# Substitutions in a minibinder against a cyanobacterial (2Fe-2S)-binding protein

The target is a (2Fe-2S)-binding protein from Cyanobacteriota, and the sequence used here may be a single domain of it.

Target sequence: MTFQHPSSSPSPSSPSSHPPISPSISLHFPNTDYPAIAVDPHQPLYANLTLHNSPILFGCRTGICGTCLVAATGDMLSADADEQEVLDILAPHCPTVRLACQIHAIGDLTLTPLQQNPS

Starting design, a helical minibinder of 70 residues: SGEFREKVKMLFERYLRKKKKPKYADFFERVMERVAKQLTLQEIMVLLVKAVEEEAKDADAFIDEWLAQQ

Modelled complex:
């Protein structure tokens, strides 16, 4: 009797190198009652933001009306020329403002709605 | 202030030009007269845009209805 057969089942192979369904990013709303939320950065922000989960007001959602003005920090693509025209009206000389409906996020963002009161 | 009013005016005129709806330009004066001291710029823009999107025929009636829902 000369046979010995070590028995082991190999574990499943390593996970696929295919990246998972789009990595989420975190949106933060400091100084509000809204907790941070995770969103898909390949969707417009308004696809997952509602009045119940976000302090941001959305109007036309096409970057025309300026309703979604925010102070924004984090990783995002630059504003295009059409957006910049609106930003120049609303908040000239303010380098951190964006229209939230036009943001293309790359990473986590911190967003603060900007309201301009009469005075 | 004049600066606040001018920002709203420039933004709304730009909006109406982009939407090709110049007939709503008269809504600006009435909205500012009635609510400019009560609302933020963003709230005024929501009101103006909603009036255009809903094709409001009477600015005062639309303002009354909008304020009642706030």
């Amino acid at each position: 009797m000369t046979f010995q057969h070590p028995s082991s089942s190999p574990s499943p192979s390593s996970p696929s190198s295919h990246p998972p369904i789009s990595p989420s990013i975190s949106l933060h709303f400091p100084n509000t009652d809204y907790p941070a939320i995770a969103v898909d950065p390949h969707q417009p922000l308004y696809a997952n933001l509602t009045l119940h989960n976000s302090p941001i007001l959305f109007g036309c959602r096409t970057g025309i009306c300026g309703t979604c003005l925010v102070a924004a920090t984090g990783d995002m693509l630059s504003a295009d020329a059409d957006e910049q025209e609106v930003l120049d009206i609303l908040a000239p000389h303010c380098p951190t403002v964006r229209l939230a409906c036009q943001i293309h996020a790359i990473g986590d963002l911190t967003l603060t709605p900007l309201q301009q009161n009469p005075s | 202030s004049g600066e606040f009013r001018e920002k709203v005016k420039m933004l709304f005129e730009r909006y109406l030009r982009k939407k090709k709806k110049p007939k709503y330009a008269d809504f600006f004066e009435r909205v500012m007269e009635r609510v400019a001291k009560q609302l933020t710029l963003q709230e005024i823009m929501v009101l103006l845009v909603k009036a255009v999107e809903e094709e409001a025929k009477d600015a005062d009636a639309f303002i009354d209805e909008w304020l009642a829902q706030q």

The site on the target has a helical part and a loop part. The helical part presents hydrophobic V86, I89 and L90 beside acidic E85, while the loop part contributes G59, C60, T62, I64, C65, G66 and T67. The binder meets this surface with helices 1 and 3.

All structures and outcomes described here are computed predictions, and none has been checked by experiment. Each design is made from the best design so far and compared with it.

## Design 1: R14Y

Binder R14, on helix 1, forms a salt bridge with target E85, hydrogen-bonds to the backbone of D82 and rests against V86. With tyrosine in its place, predicted affinity falls, and the starting design is kept.

Y14 touches target I64, E85, V86 and I89 but makes neither polar interaction. The bulky ring probably fits too poorly to repay that loss.

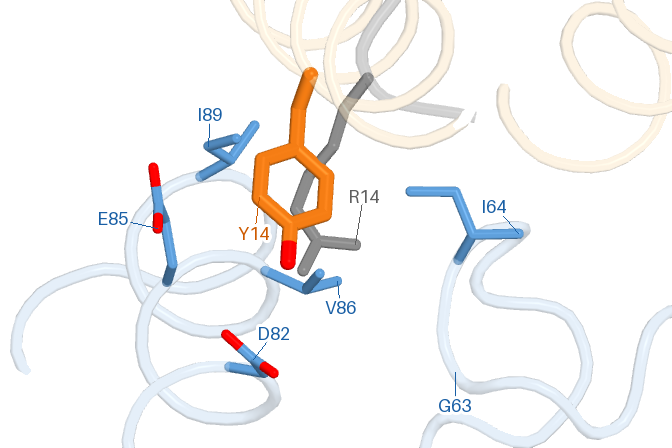
R14Y, with the old side chain in gray, the new one in orange and target residues, including I64, D82, E85 and V86, in blue. In every panel, a dashed line is a polar contact in that particular model; some don't hold up in repeat predictions, and the text doesn't count them.

## Design 2: L11Y + M45S

On binder helix 1, L11 lies against target C65, V86 and L90; on helix 3, M45 also touches C65. Predicted binding is greatly reduced, and both substitutions are dropped.

The binder can no longer be placed reliably on the target. Tyrosine may crowd the hydrophobic patch and serine may leave a gap, but this design cannot separate the two effects.

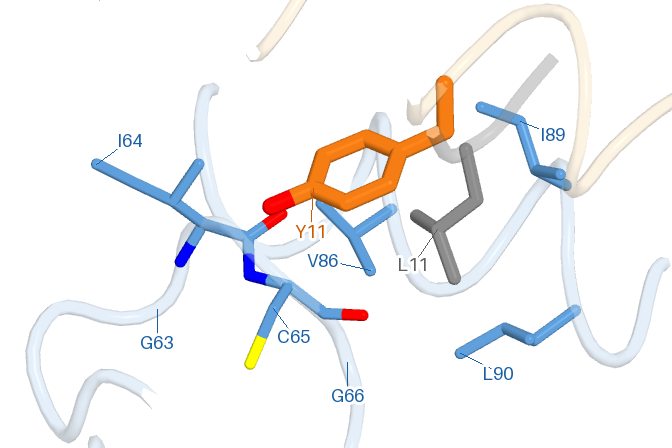
L11Y laid onto the earlier pose, among target I64, C65, V86, I89 and L90.

## Design 3: R14I

Isoleucine replaces the binder arginine that bonds to target D82 and E85 and touches V86. Predicted affinity rises, making this the best design so far.

I14 sits against target I64, E85 and V86, and the pose shifts. Binder R17 gains a salt bridge with target D82, while binder F4 leaves target N117 and P118. Given the tyrosine result, a compact aliphatic side chain seems to suit the space by I64 and V86 better than a ring. R17 may also take over some of the lost polar role.

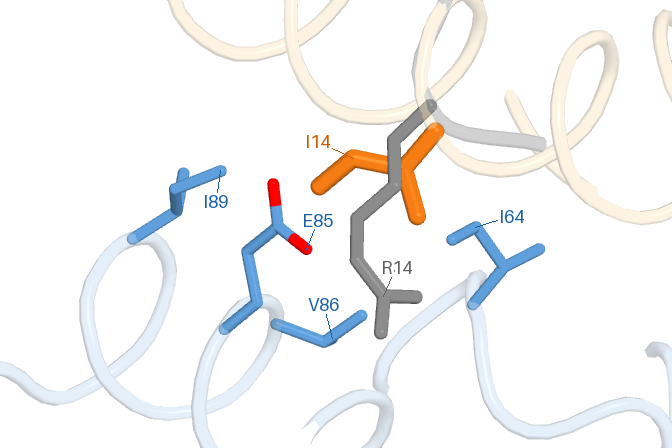
R14I beside target I64, E85, V86 and I89, with the old binder laid onto the new pose.

## Design 4: L11Y

In the shifted pose, binder L11 contacts target V86, I89 and L90. When it alone becomes tyrosine, predicted affinity falls steeply, so leucine stays.

No dependable bound structure emerges. Tyrosine does this without M45S, probably because a large ring with a polar tip fits badly among these aliphatic side chains.

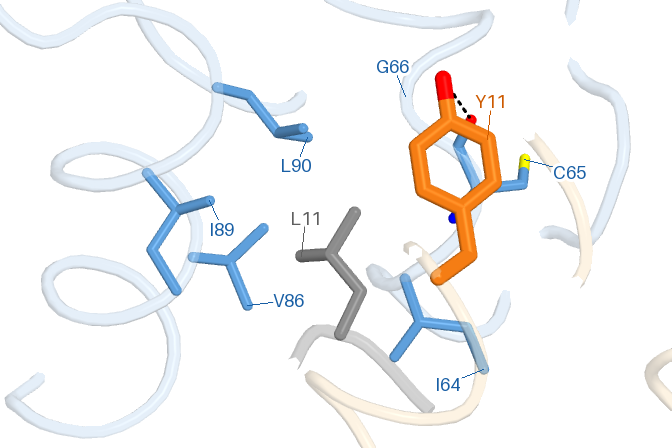
L11Y with target I64, C65, G66, V86, I89 and L90.

## Design 5: I14R + P22L

Binder I14, which touches target I64, E85 and V86, returns to arginine, and P22, a binder loop residue with no lasting target contact, becomes leucine. Predicted binding is reduced, and neither substitution is kept.

R14 recovers its bonds to target D82 and E85, and the pose shifts again. Binder K7 gains hydrogen bonds to target Q116 and the L90 backbone, and F4 regains target P118. However, binder R17 loses its salt bridges to D82 and E85, and M45 leaves target I64. The reversal at position 14 is the likely cause, in line with design 3, although P22L may contribute.

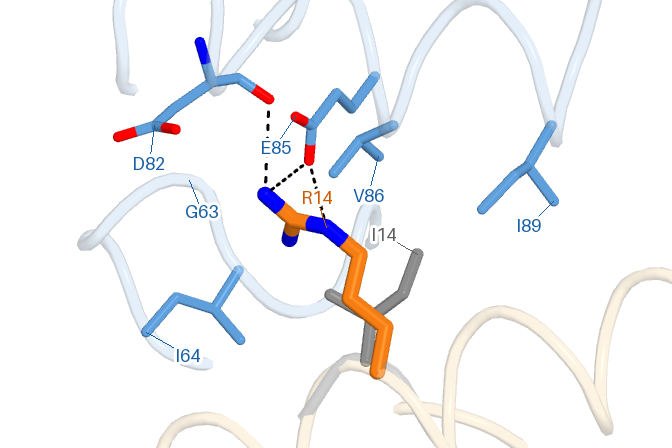
I14R near target I64, D82, E85 and V86, with the old binder laid onto the new pose.

## Design 6: L11F

Phenylalanine takes the place of binder L11 against target V86, I89 and L90. The result is a large fall in predicted affinity, and the substitution is discarded.

The binder's placement becomes uncertain. Phenylalanine lacks tyrosine's hydroxyl, so the size or flat shape of the ring appears to be trouble enough.

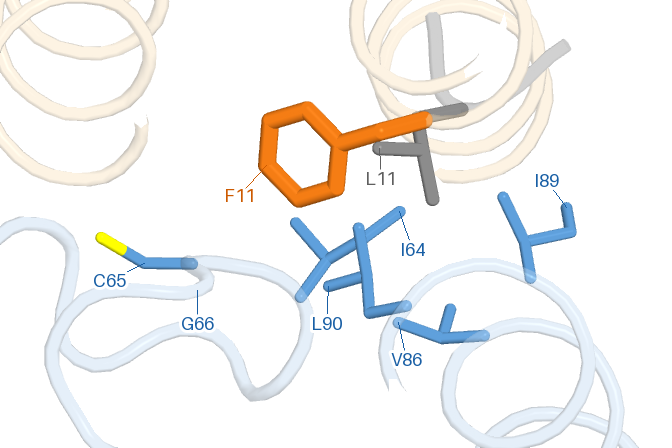
L11F among target I64, C65, G66, V86, I89 and L90.

## Design 7: L41F + E53L

Both positions lie on binder helix 3, where L41 grazes target C65 and L90, and E53 just reaches target T62. Predicted affinity falls, leaving design 3 as the best design so far.

F41 makes fuller contact with target L90, while L53 finds no regular partner. These contacts do not explain the fall, and neither substitution can be singled out.

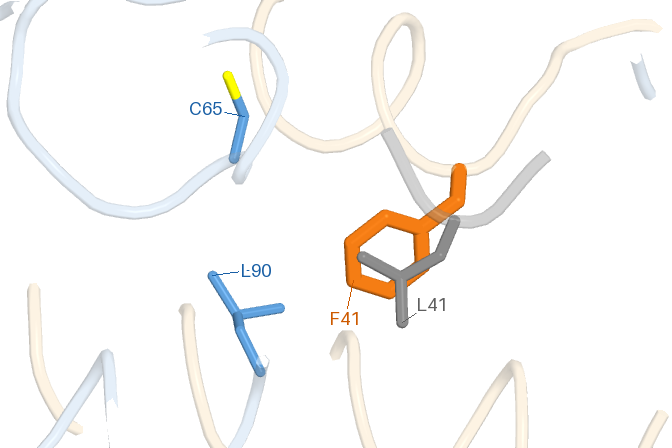
L41F next to target C65 and L90.

## Design 8: L11G

Glycine removes the side chain with which binder L11 meets target V86, I89 and L90. Predicted binding is sharply reduced, and L11 is retained.

The complex has no well-defined arrangement. Glycine probably leaves the hydrophobic patch uncovered, and its flexibility may also loosen helix 1.

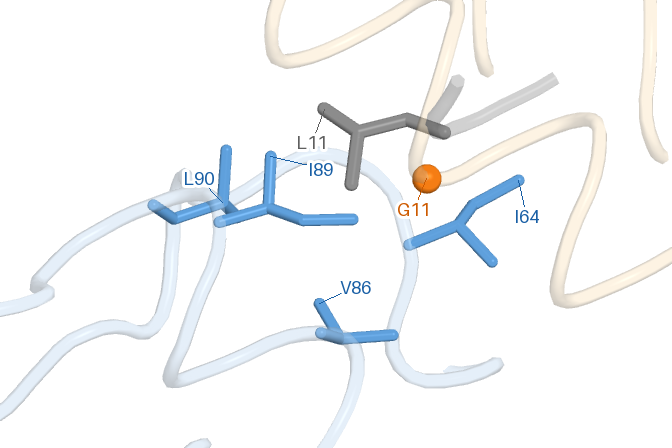
L11G opposite target I64, V86, I89 and L90.

## Design 9: Y15E

Binder Y15, one turn along helix 1 from L11, leans on target I64. With glutamate here, predicted binding is improved, and Y15E is carried forward alongside R14I.

E15 still touches I64, so that contact needs no aromatic ring. Glutamate's methylene groups may cover I64 while its charge faces water, and it generally favors helices. No new salt bridge appears, and the contacts alone leave the gain unexplained.

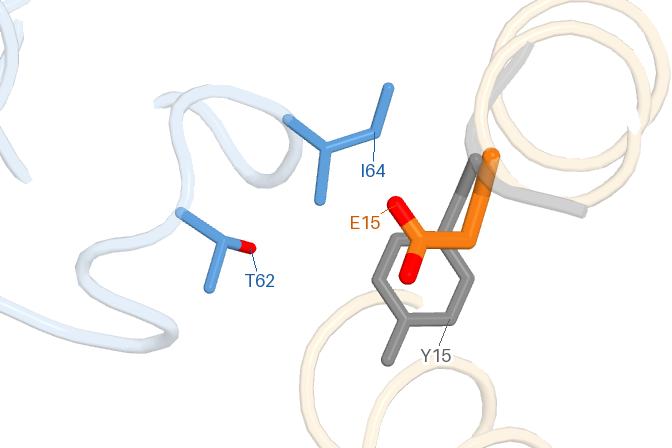
Y15E beside target T62 and I64.

## Design 10: E15F + R17G

On binder helix 1, E15 touches target I64 and R17 pairs with target E85. Predicted affinity falls when both are replaced, so design 9 stands.

F15 keeps the I64 contact, but G17 cannot form the salt bridge. Binder K18 loses a hydrogen bond to the backbone of target T62, while binder Q42 gains contact with target G66 and Q115, including a hydrogen bond to the latter. The missing charge pair, a glycine within the helix and the return of a ring at position 15 could each contribute.

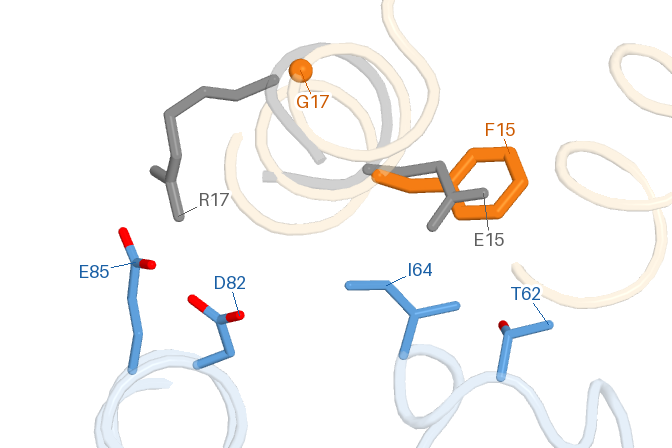
E15F + R17G with target T62, I64, D82 and E85.

## Design 11: K7M + L11F

Binder K7, on helix 1, lies along target I89, and L11 now contacts target I64, V86, I89 and L90. This pair greatly reduces predicted binding and is set aside.

The modelled complex is too uncertain to show new contacts. L11F alone behaves the same way in design 6, so it probably suffices here, and the effect of K7M is unknown.

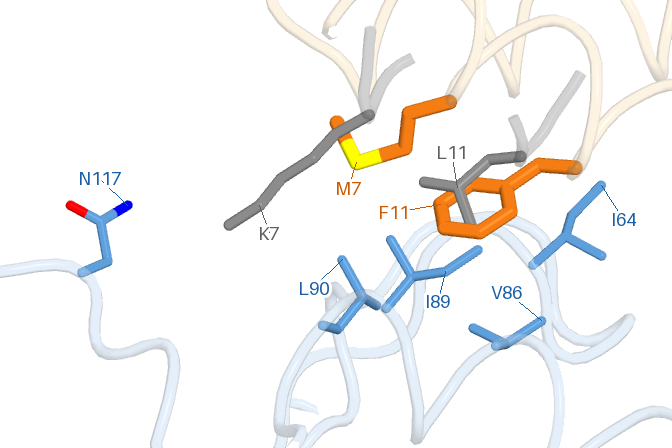
K7M + L11F near target I64, V86, I89, L90 and N117.

## Design 12: F4H + L11F

Binder F4, early in helix 1, only brushes target S119, whereas L11 sits among target I64, V86, I89 and L90. Predicted affinity falls far below that of the best design so far, and neither substitution goes forward.

Again there is no trustworthy pose. The common element with designs 6 and 11 is F11, so little can be inferred about H4.

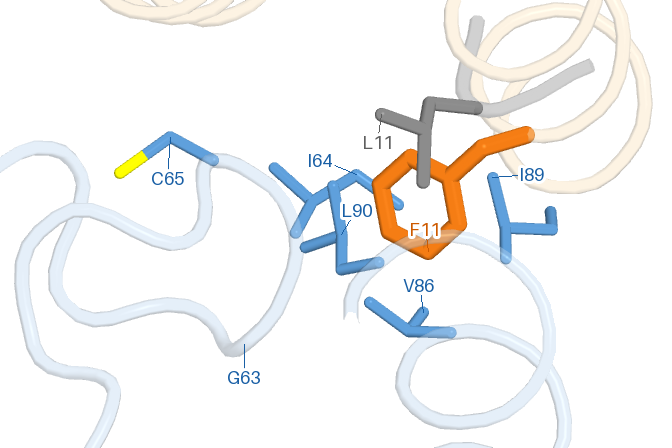
L11F laid onto the earlier pose, with target I64, C65, V86, I89 and L90.

## Design 13: E53D

This substitution shortens binder E53, which makes marginal contact with target T62, and keeps its charge. Predicted binding is essentially unchanged, and E53 stays.

D53 has no persistent contact with the target, suggesting that the touch on T62 contributes little.

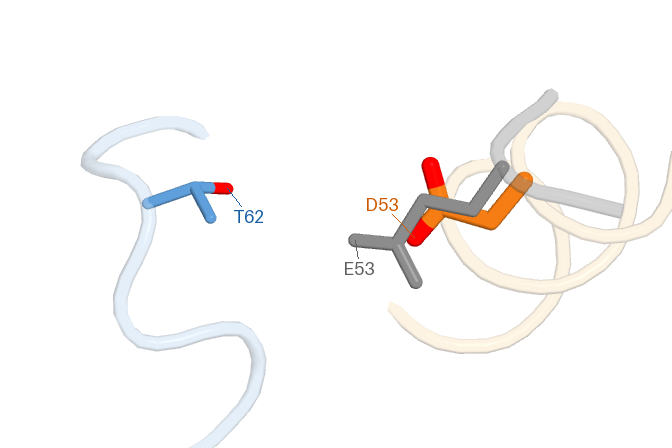
E53D near target T62.

## Design 14: L11T

Threonine, smaller and partly polar, replaces the binder leucine that contacts target I64, V86, I89 and L90. Predicted affinity falls by a wide margin, and the substitution is rejected.

T11 still reaches I89 and L90 but loses I64 and V86; a new contact between binder K18 and target D82 does not compensate. Taken with the glycine and aromatic results, this suggests that the patch needs a side chain long enough to span it without crowding it.

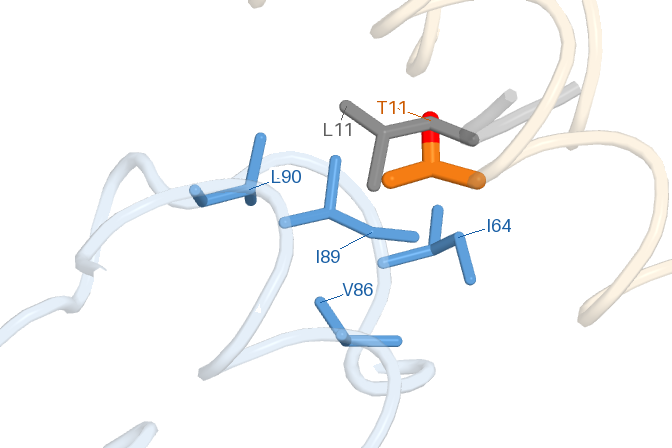
L11T among target I64, V86, I89 and L90.

## Design 15: F27H

Binder F27 lies on helix 2 and has no sustained contact with the target. Histidine leaves predicted affinity about the same and is not adopted.

H27 does not engage the target either, which probably accounts for the neutral result.

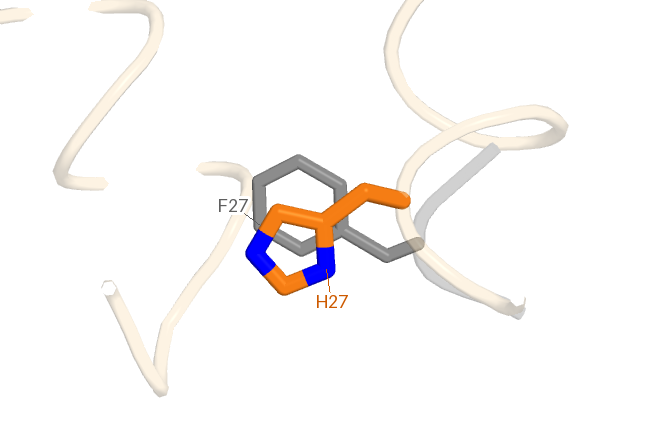
F27H, with no target residue close enough to be drawn.

## Design 16: K9R

Binder K9 is on helix 1 but has no regular partner on the target. With arginine, predicted binding hardly changes, and design 9 remains the best design so far.

R9 also stays out of the interface and keeps the positive charge, so the target presumably meets much the same surface.

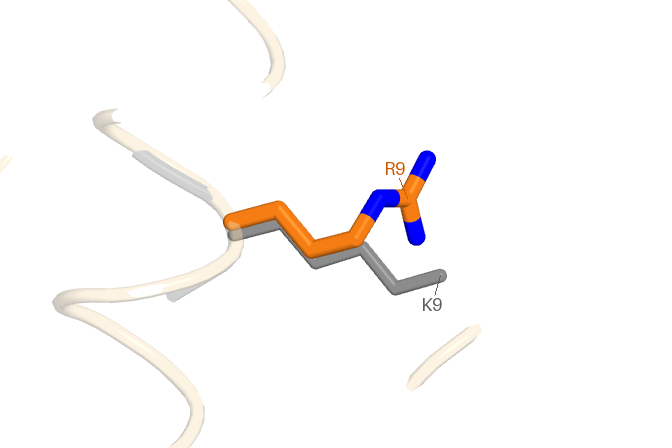
K9R, with no target residue within drawing distance.

## Design 17: F4M + E43Q

Binder F4 makes only glancing contact with target S119, and E43, on binder helix 3, has no stable target contact. Predicted affinity rises, and both substitutions are carried forward.

Neither M4 nor Q43 consistently touches the target. Binder K18 loses its hydrogen bond to the backbone of target T62, and binder V46 loses contact with target C60, so the contacts do not explain the gain. Altered packing within the binder or the removal of a negative charge might help, but neither substitution can be credited alone.

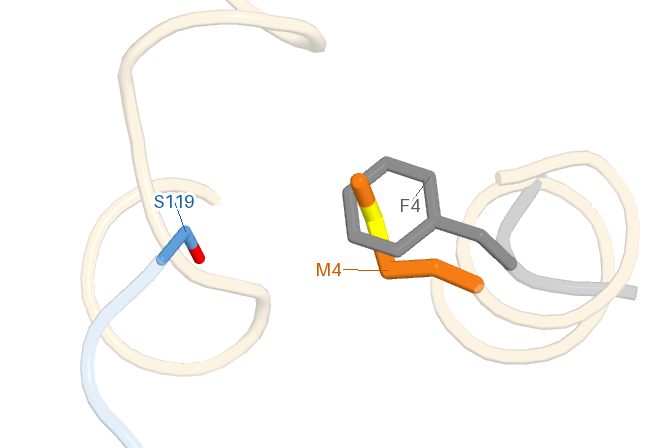
F4M near target S119.

## Design 18: R17I

Isoleucine replaces binder R17, the salt-bridge partner of target E85. Predicted binding is reduced, and arginine is kept.

I17 makes no lasting target contact. Loss of the charge pair is the likely cause, which also fits design 10. The exchange favored at position 14 thus does not transfer to position 17, where isoleucine apparently has no hydrophobic surface within reach.

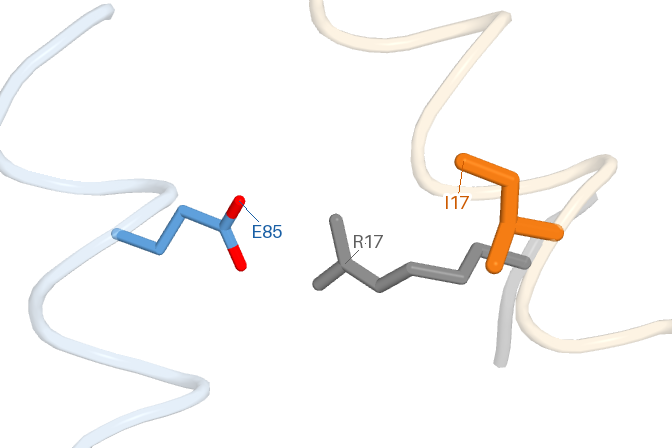
R17I opposite target E85.

## Final design: F4M + R14I + Y15E + E43Q

Design 17 is the best overall. Its predicted affinity is far above that of the starting design, and its interface is modelled with confidence.

Final sequence: SGEMREKVKMLFEIELRKKKKPKYADFFERVMERVAKQLTLQQIMVLLVKAVEEEAKDADAFIDEWLAQQ

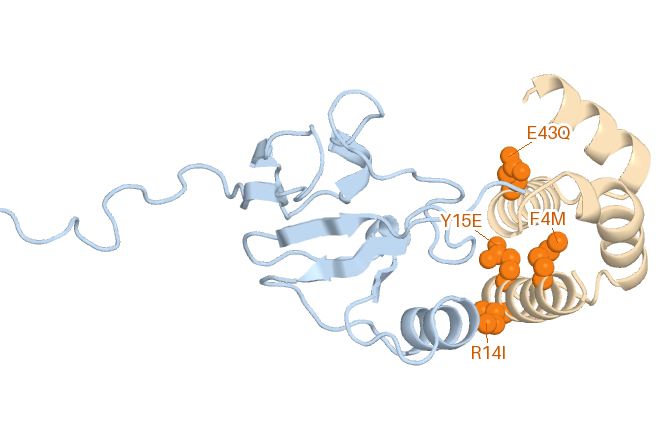
The whole final complex, with the target in pale blue, the binder in pale orange and the side chains changed by F4M + R14I + Y15E + E43Q as orange spheres.

## What this target wants from a binder

The predictions favor an aliphatic ridge on binder helix 1. Its key residue is L11, which spans target I64, V86, I89 and L90. Beside it, isoleucine is preferred at position 14, against target I64, E85 and V86, and arginine at position 17, paired with E85. Glutamate is favored over tyrosine at position 15, and M4 and Q43 are favored together, for reasons that remain unclear.

Binder K7 and M10 add cover for target I89. From helix 3, binder L41 meets target L90, while Q42, M45, V46 and V49 line the target loop at G59, C60 and I64 through T67. None of these binder positions is varied alone, so their preferences remain open. The peripheral substitutions K9R, F27H and E53D make little predicted difference.

Above all, the predictions argue against aromatic or small side chains at binder position 11. They also disfavor tyrosine or arginine at position 14, and a residue at position 17 that gives up the salt bridge to target E85.